# Nanobody variants along a strand of a Legionella DUF3617 protein

The surface this nanobody covers on its target, a DUF3617 family protein from Legionella, centres on a strand whose backbone is open to pairing. Beside it lie a hydrophobic patch and loops bearing acidic side chains.

Target: MLLNKSKLSVLSLACAISMFTVFPSSAAPELDPCDNITGKWVGVTNSYKCTWDATAEFQKYKSTIRMDYHLKPRSKCGDEMDIIYSGTCKRAYLKIETNVLGTIFGDSIFLRDADGTEVNLQKR

Starting nanobody: DVQLVESGGGLVQPGGSLRLSCAASGRTDSVKFMGWFRQAPGKEREFIGAIHWSGDSIYYALSEKGRFTISRDNSKNTLYLQMNSLRPEDTAVYYCAALLENPLHKDESGYWGQGTLVTVSS

Structure prediction before any mutation:
Amino acid sequence: MLLNKSKLSVLSLACAISMFTVFPSSAAPELDPCDNITGKWVGVTNSYKCTWDATAEFQKYKSTIRMDYHLKPRSKCGDEMDIIYSGTCKRAYLKIETNVLGTIFGDSIFLRDADGTEVNLQKR
Amino acid sequence: DVQLVESGGGLVQPGGSLRLSCAASGRTDSVKFMGWFRQAPGKEREFIGAIHWSGDSIYYALSEKGRFTISRDNSKNTLYLQMNSLRPEDTAVYYCAALLENPLHKDESGYWGQGTLVTVSS
């Protein structure tokens, strides 16, 4: 009767070591993953019947961020475009404008907008 | 049900600057973006950029980043296009638009102004 719970709690014994290493350290409150955000990040996203190569360049001042977001379509499904966003990054959480939320962990950023469009970005 | 009036066009020398304005009135509850387009004689209408109606995101076509800046006033009823370092190839009729869809869709559904002529010539 404990198959679901035992699968979650114990199957990660080797992954528990991995999960232990991936958990944010609670003993280092001065280390904010947002401090790693400045720079160039790349990924691939799908929206509007199109696949896009995405480049995000972030600048940060305190908790305020600017994101220069470049989208290049992989086919003739859309037009190449630059988008300028502003927002915040605090305690690993990004809030960009009123409709984009995200998280930053190490050299990975995940973003999701209100339309359900997602992108995983990797730092270069 | 949205009326748009562009102004600020005219004759300018290469390297000069112009600021275009677009006054919006009427019902804007369905408008998602306000933007600028241009059309040179014999060419297709070209997207310049747009600003999200309820947010601060600004979309720019690839080639215009750095020379052109889109902004709006605090009332959200006036859209601006600041054009710097103008070149003869920027000569066109410039249109303001209140768009119903994201410019990434290439869907130009919405409300359009009559246009304002910008001529860049020595």
């Amino acid at each position: 009767m404990l198959l679901n719970k035992s699968k979650l709690s114990v199957l990660s014994l080797a992954c528990a070591i991995s999960m232990f290493t991936v958990f944010p350290s609670s003993a280092a409150p001065e280390l904010d993953p947002c401090d790693n955000i400045t720079g160039k990040w790349v990924g691939v996203t799908n929206s509007y019947k199109c696949t896009w190569d995405a480049t995000a360049e972030f600048q940060k001042y305190k908790s305020t961020i600017r994101m220069d977001y470049h989208l290049k379509p992989r086919s003739k499904c859309g037009d190449e475009m630059d988008i300028i966003y502003s927002g915040t990054c605090k305690r690993a959480y990004l809030k960009i404008e009123t409709n984009v939320l995200g998280t930053i962990f190490g050299d990975s950023i995940f973003l999701r907008d209100a339309d359900g469009t997602e992108v995983n970005l990797q730092k270069r | 049900d949205v009326q748009l009036v562009e102004s600020g066009g005219g004759l300018v020398q290469p390297g000069g600057s112009l600021r275009l304005s677009c006054a919006a009135s009427g019902r804007t509850d369905s408008v998602k973006f306000m933007g600028w387009f241009r059309q040179a004689p014999g060419k297709e209408r070209e997207f310049i950029g747009a600003i999200h109606w309820s947010g601060d995101s600004i979309y720019y076509a690839l080639s215009e980043k750095g020379r052109f800046t889109i902004s709006r006033d605090n009332s959200k009823n006036t859209l601006y296009l600041q054009m710097n370092s103008l070149r003869p190839e920027d000569t066109a009729v410039y249109y303001c638009a209140a768009l119903l869809e994201n410019p990434l869709h290439k869907d130009e559904s919405g409300y359009w102004g009559q246009g304002t002529l910008v001529t860049v010539s020595s």

Numbering is sequential along each chain, with no antibody scheme. Binder I58 and Y60 pair with the backbone of target I84 and D82, while CDR3 covers the patch around target M81. All structures here are predicted, and every change in binding is computed from them rather than measured. Each variant is built on the reference, the best design so far.

## 1. H52N

Binder H52, in CDR2, has no consistent contact with the target. With asparagine there, the variant comes out ahead in the prediction and becomes the reference. N52 hydrogen-bonds to target E97, and binder S57 gains a hydrogen bond to the same residue. The amide probably places a donor better for that carboxylate.

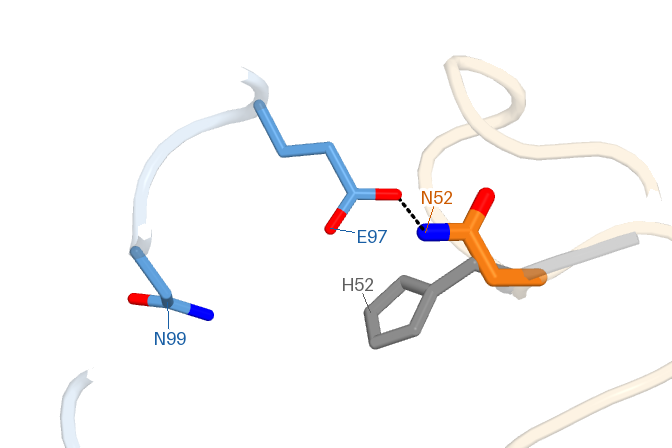
H52N near target E97 and N99, with the old side chain gray, the new one orange and target residues blue. Dashes in these pictures mark polar contacts in a single prediction; only those that persist from model to model count as bonds in the text.

## 2. L104D/K106R

In CDR3, L104 nestles against target W52, L71 and M81, and K106 forms a salt bridge with target D79. Predicted binding is far weaker, and the model cannot place the binder reliably. Burying a carboxylate in a hydrophobic patch is the likelier cost, since arginine keeps the positive charge, but the edits are not separated here.

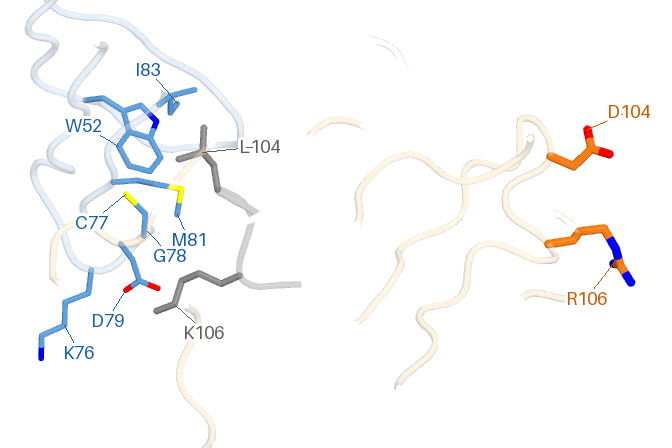
L104D/K106R laid onto the reference pose, near target W52, D79 and M81.

## 3. S57Y

S57, in CDR2, lies against target Y85 and E97 and hydrogen-bonds to the latter. The variant scores far below the reference, with no dependable binding geometry. A tyrosine ring may be too large for the space serine occupies.

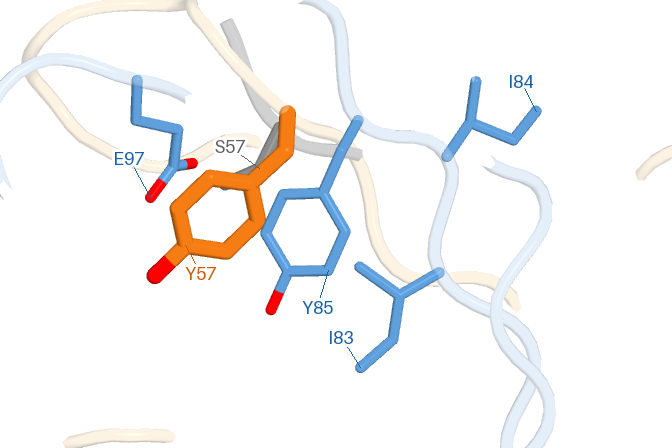
S57Y laid onto the reference pose, near target Y85 and E97.

## 4. L104V

This edit shortens the binder leucine that meets target W52, L71 and M81. It is predicted to be severely damaging, and the docking becomes uncertain. Hydrophobicity alone seems insufficient: valine branches closer to the backbone and probably lacks the reach to fill the patch.

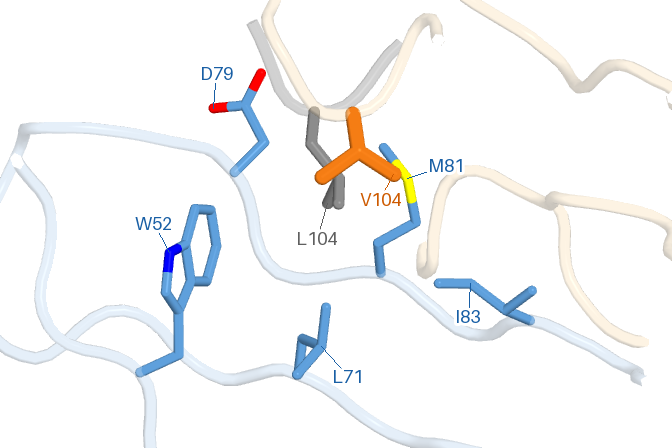
L104V beside target W52, L71 and M81.

## 5. S57Y/Y59F

Binder S57 touches target Y85 and E97, while Y59, also in CDR2, rests on target M81 and I83. By the model, this variant is much less likely to bind, and no clear arrangement emerges. S57Y already does comparable harm alone, so the effect of removing the Y59 hydroxyl stays unknown.

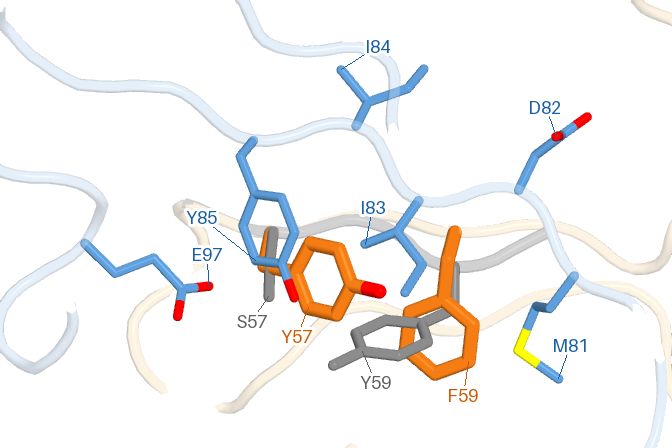
S57Y/Y59F laid onto the reference pose, near target M81, I83, Y85 and E97.

## 6. I58V/Y59R

Binder I58 pairs backbone to backbone with target I84, and the Y59 ring covers target M81 and I83. The variant falls far behind in the prediction, leaving no trustworthy contacts to read. Valine could keep the backbone bond, which makes a charged arginine over nonpolar residues the more plausible problem, though neither edit is tested alone.

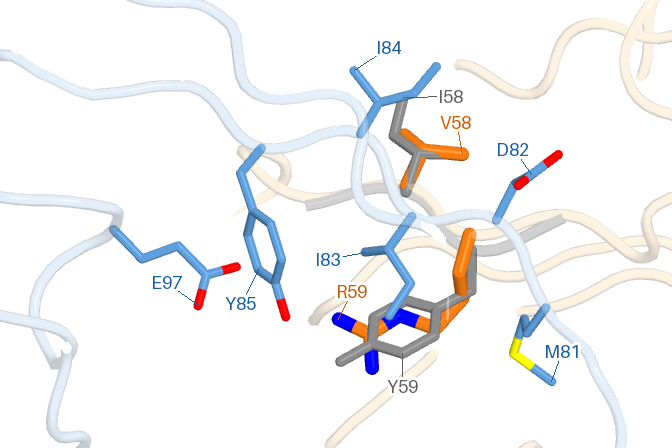
I58V/Y59R laid onto the reference pose, along target M81 to Y85.

## 7. S57T/L104I

Both edits add a branch next to the binder backbone, at S57 facing target Y85 and E97 and at L104 facing target W52, L71 and M81. Predicted binding is much weaker, with the complex poorly defined. Either site could be sensitive to shape, and this pair cannot say which.

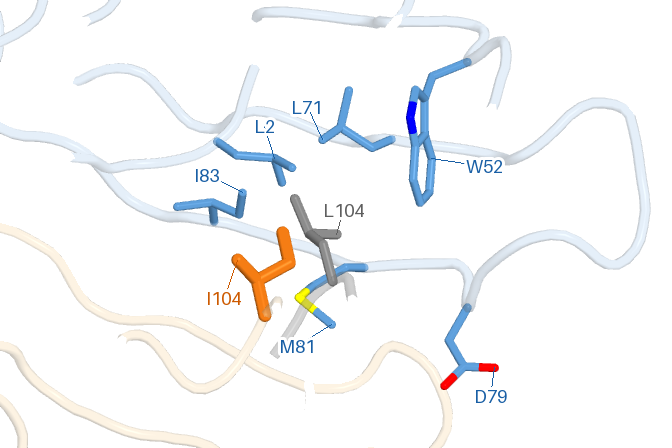
L104I beside target W52, L71 and M81.

## 8. S57T

Here the only change is an added methyl group on the binder serine beside target Y85 and E97. The variant scores far below the reference and has no reliable placement. Together with S57Y, this suggests very little spare room. It could also account for variant 7, leaving L104I unresolved.

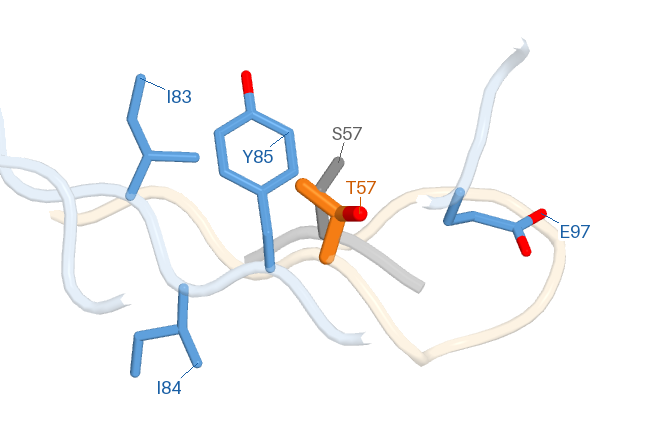
S57T beside target I84, Y85 and E97.

## 9. D56Q/K106Y

D56, in CDR2, pairs with the backbone of target S86 but holds its negative charge close to target E97. Binder K106 is the salt-bridge partner of target D79. The combination is predicted to be highly damaging, and the binder's position is left in doubt. Tyrosine cannot keep the salt bridge, a loss that may outweigh any relief from neutralising position 56.

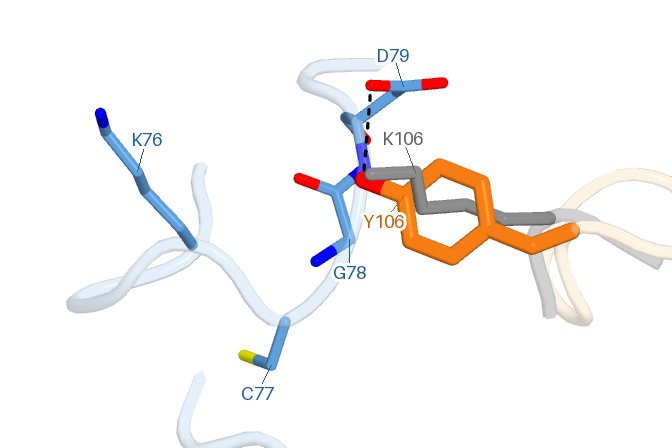
K106Y beside the target loop from K76 to D79.

## 10. D56S/K106R

The same binder positions change: the aspartate next to target E97 and the lysine paired with target D79. Predicted binding is stronger, and both edits join H52N in the reference.

S56 keeps the backbone bond to target S86 and still touches E97, now without a like charge. R106 retains the salt bridge and adds hydrogen bonds to the backbone of target K76 and G78. Less repulsion and arginine's extra donors may both contribute. The result also points to L104D as the main liability in variant 2.

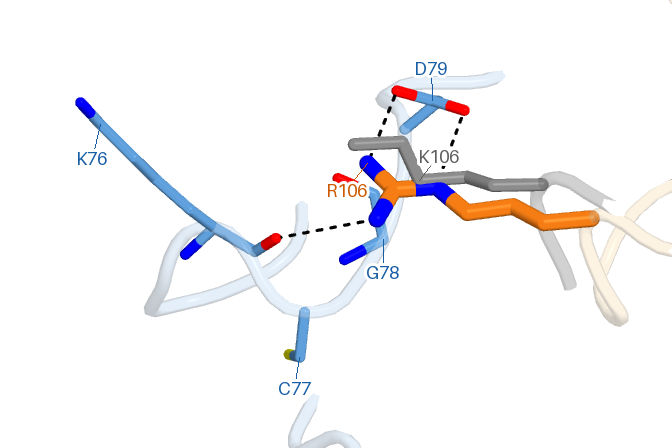
K106R with target K76, G78 and D79.

## 11. N102M

N102, in CDR3, only grazes target Y48. Methionine makes the nanobody far less likely to bind, by the model, which settles on no convincing complex. So slight a contact does not explain so large a drop.

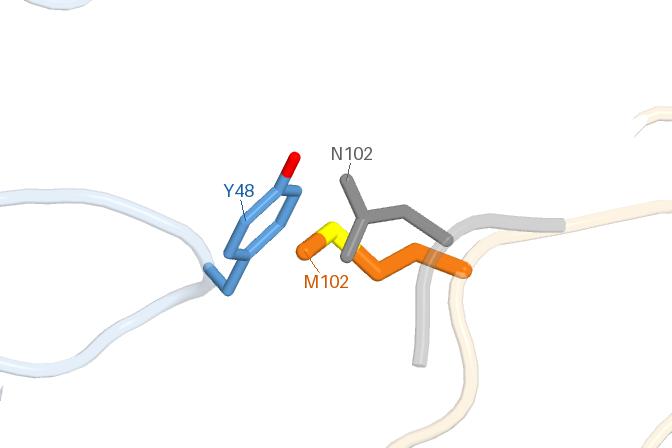
N102M laid onto the reference pose, near target Y48.

## 12. N102P

Proline now replaces the same binder asparagine at the fringe of target Y48. The variant comes out far behind in the prediction, its docking unresolved. Two such different replacements faring poorly suggests that asparagine helps shape CDR3, although the contacts do not show this.

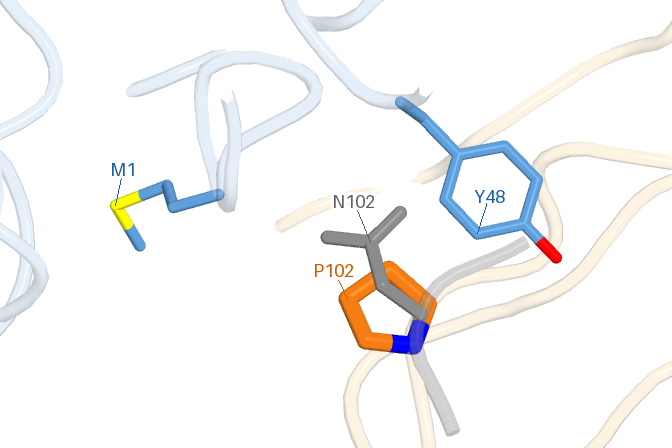
N102P with target M1 and Y48.

## 13. S56N/S57D

Binder S56 pairs with the backbone of target S86 and touches E97, while binder S57 contacts target Y85 and hydrogen-bonds to E97. The variant scores far below the reference.

N56 trades the S86 bond for a backbone hydrogen bond to E97. D57 still lies against Y85 but loses its contacts with E97. Repulsion between the two carboxylates is a likely cause, though S56N may share the blame.

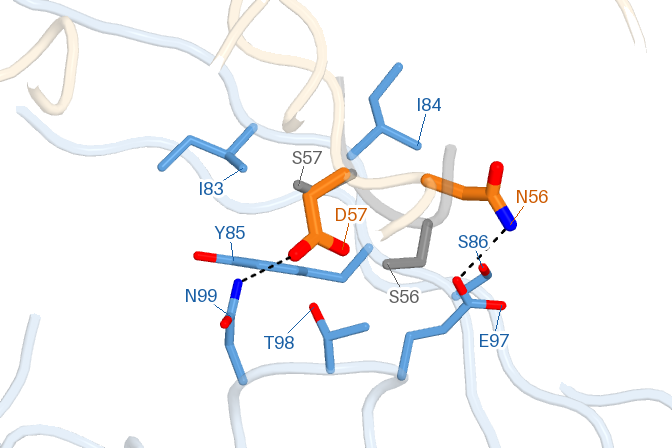
S56N/S57D near target Y85, S86 and E97.

## 14. H105R/R106P

In CDR3, H105 leans on and hydrogen-bonds to target Y48, and R106 engages target K76, G78 and D79. Predicted binding is far weaker, with no credible arrangement of the two chains. Proline removes the charge and donors at 106 and constrains the backbone, which could explain the loss. The part H105R plays is unknown.

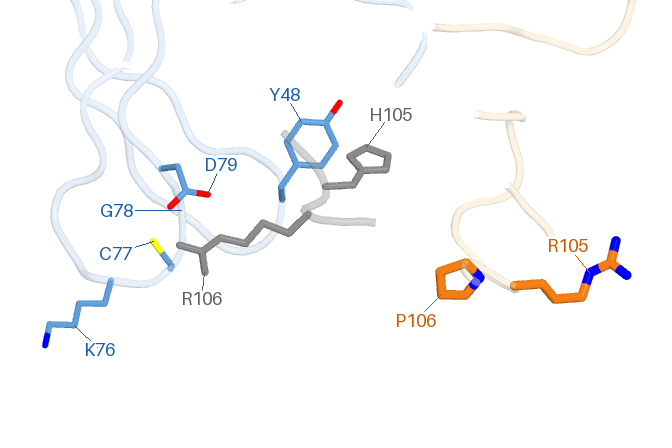
H105R/R106P laid onto the reference pose, near target Y48 and K76 to D79.

## 15. S56Q/H105S

Binder S56 contacts target S86 and E97, and binder H105 is hydrogen-bonded to target Y48. The pair is predicted to be strongly advantageous, and both edits are kept.

Q56 gives up the S86 bond, and both Q56 and S57 gain backbone hydrogen bonds to target E97. The side-chain bonds from binder N52 and S57 to E97 disappear. S105 still touches Y48, without the hydrogen bond. CDR2 may sit better around E97, or the smaller residue at 105 may ease the fit of CDR3, but neither edit can be credited alone. Because glutamine is accommodated at 56 here, K106Y looks the likelier culprit in variant 9.

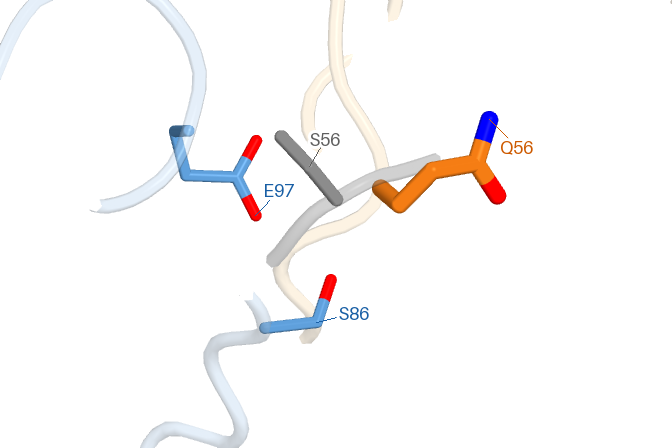
S56Q with target S86 and E97.

## What the predictions favor at this surface

The best design overall is variant 15, carrying H52N/D56Q/H105S/K106R relative to the start. Its predicted binding is far stronger than the starting design's, and its interface is modelled with confidence.

Final nanobody: DVQLVESGGGLVQPGGSLRLSCAASGRTDSVKFMGWFRQAPGKEREFIGAINWSGQSIYYALSEKGRFTISRDNSKNTLYLQMNSLRPEDTAVYYCAALLENPLSRDESGYWGQGTLVTVSS

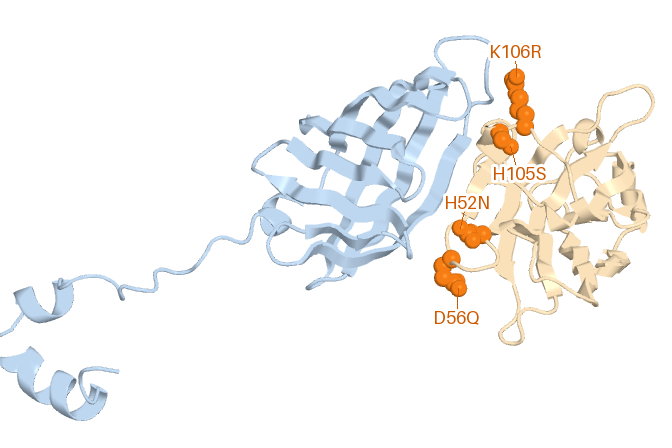
The whole final complex, with the target pale blue, the binder pale orange and side chains that differ from the start as orange spheres.

The predictions favor a binder that pairs with the target strand at D82 and I84 through the backbone of Y60 and I58, then covers the nonpolar surface alongside. Binder F47, Y59 and L104 converge on target M81, and L62 rests against target H70 and E80. Position 104 appears to need leucine's reach toward target W52 and L71.

Around target E97, the preference is for neutral polar binder residues: asparagine at 52, glutamine at 56 and a small serine at 57. Facing target D79, binder position 106 favors a positive charge, with arginine also reaching the loop backbone. Beside target Y48, the best design has asparagine at 102 and serine at 105.

The clearest things to avoid, each shown by a single edit, are added bulk at 57, valine at 104, and methionine or proline at 102. Paired edits also argue, less firmly, against acids near target E97, charges on the hydrophobic patch and losing the salt bridge to target D79.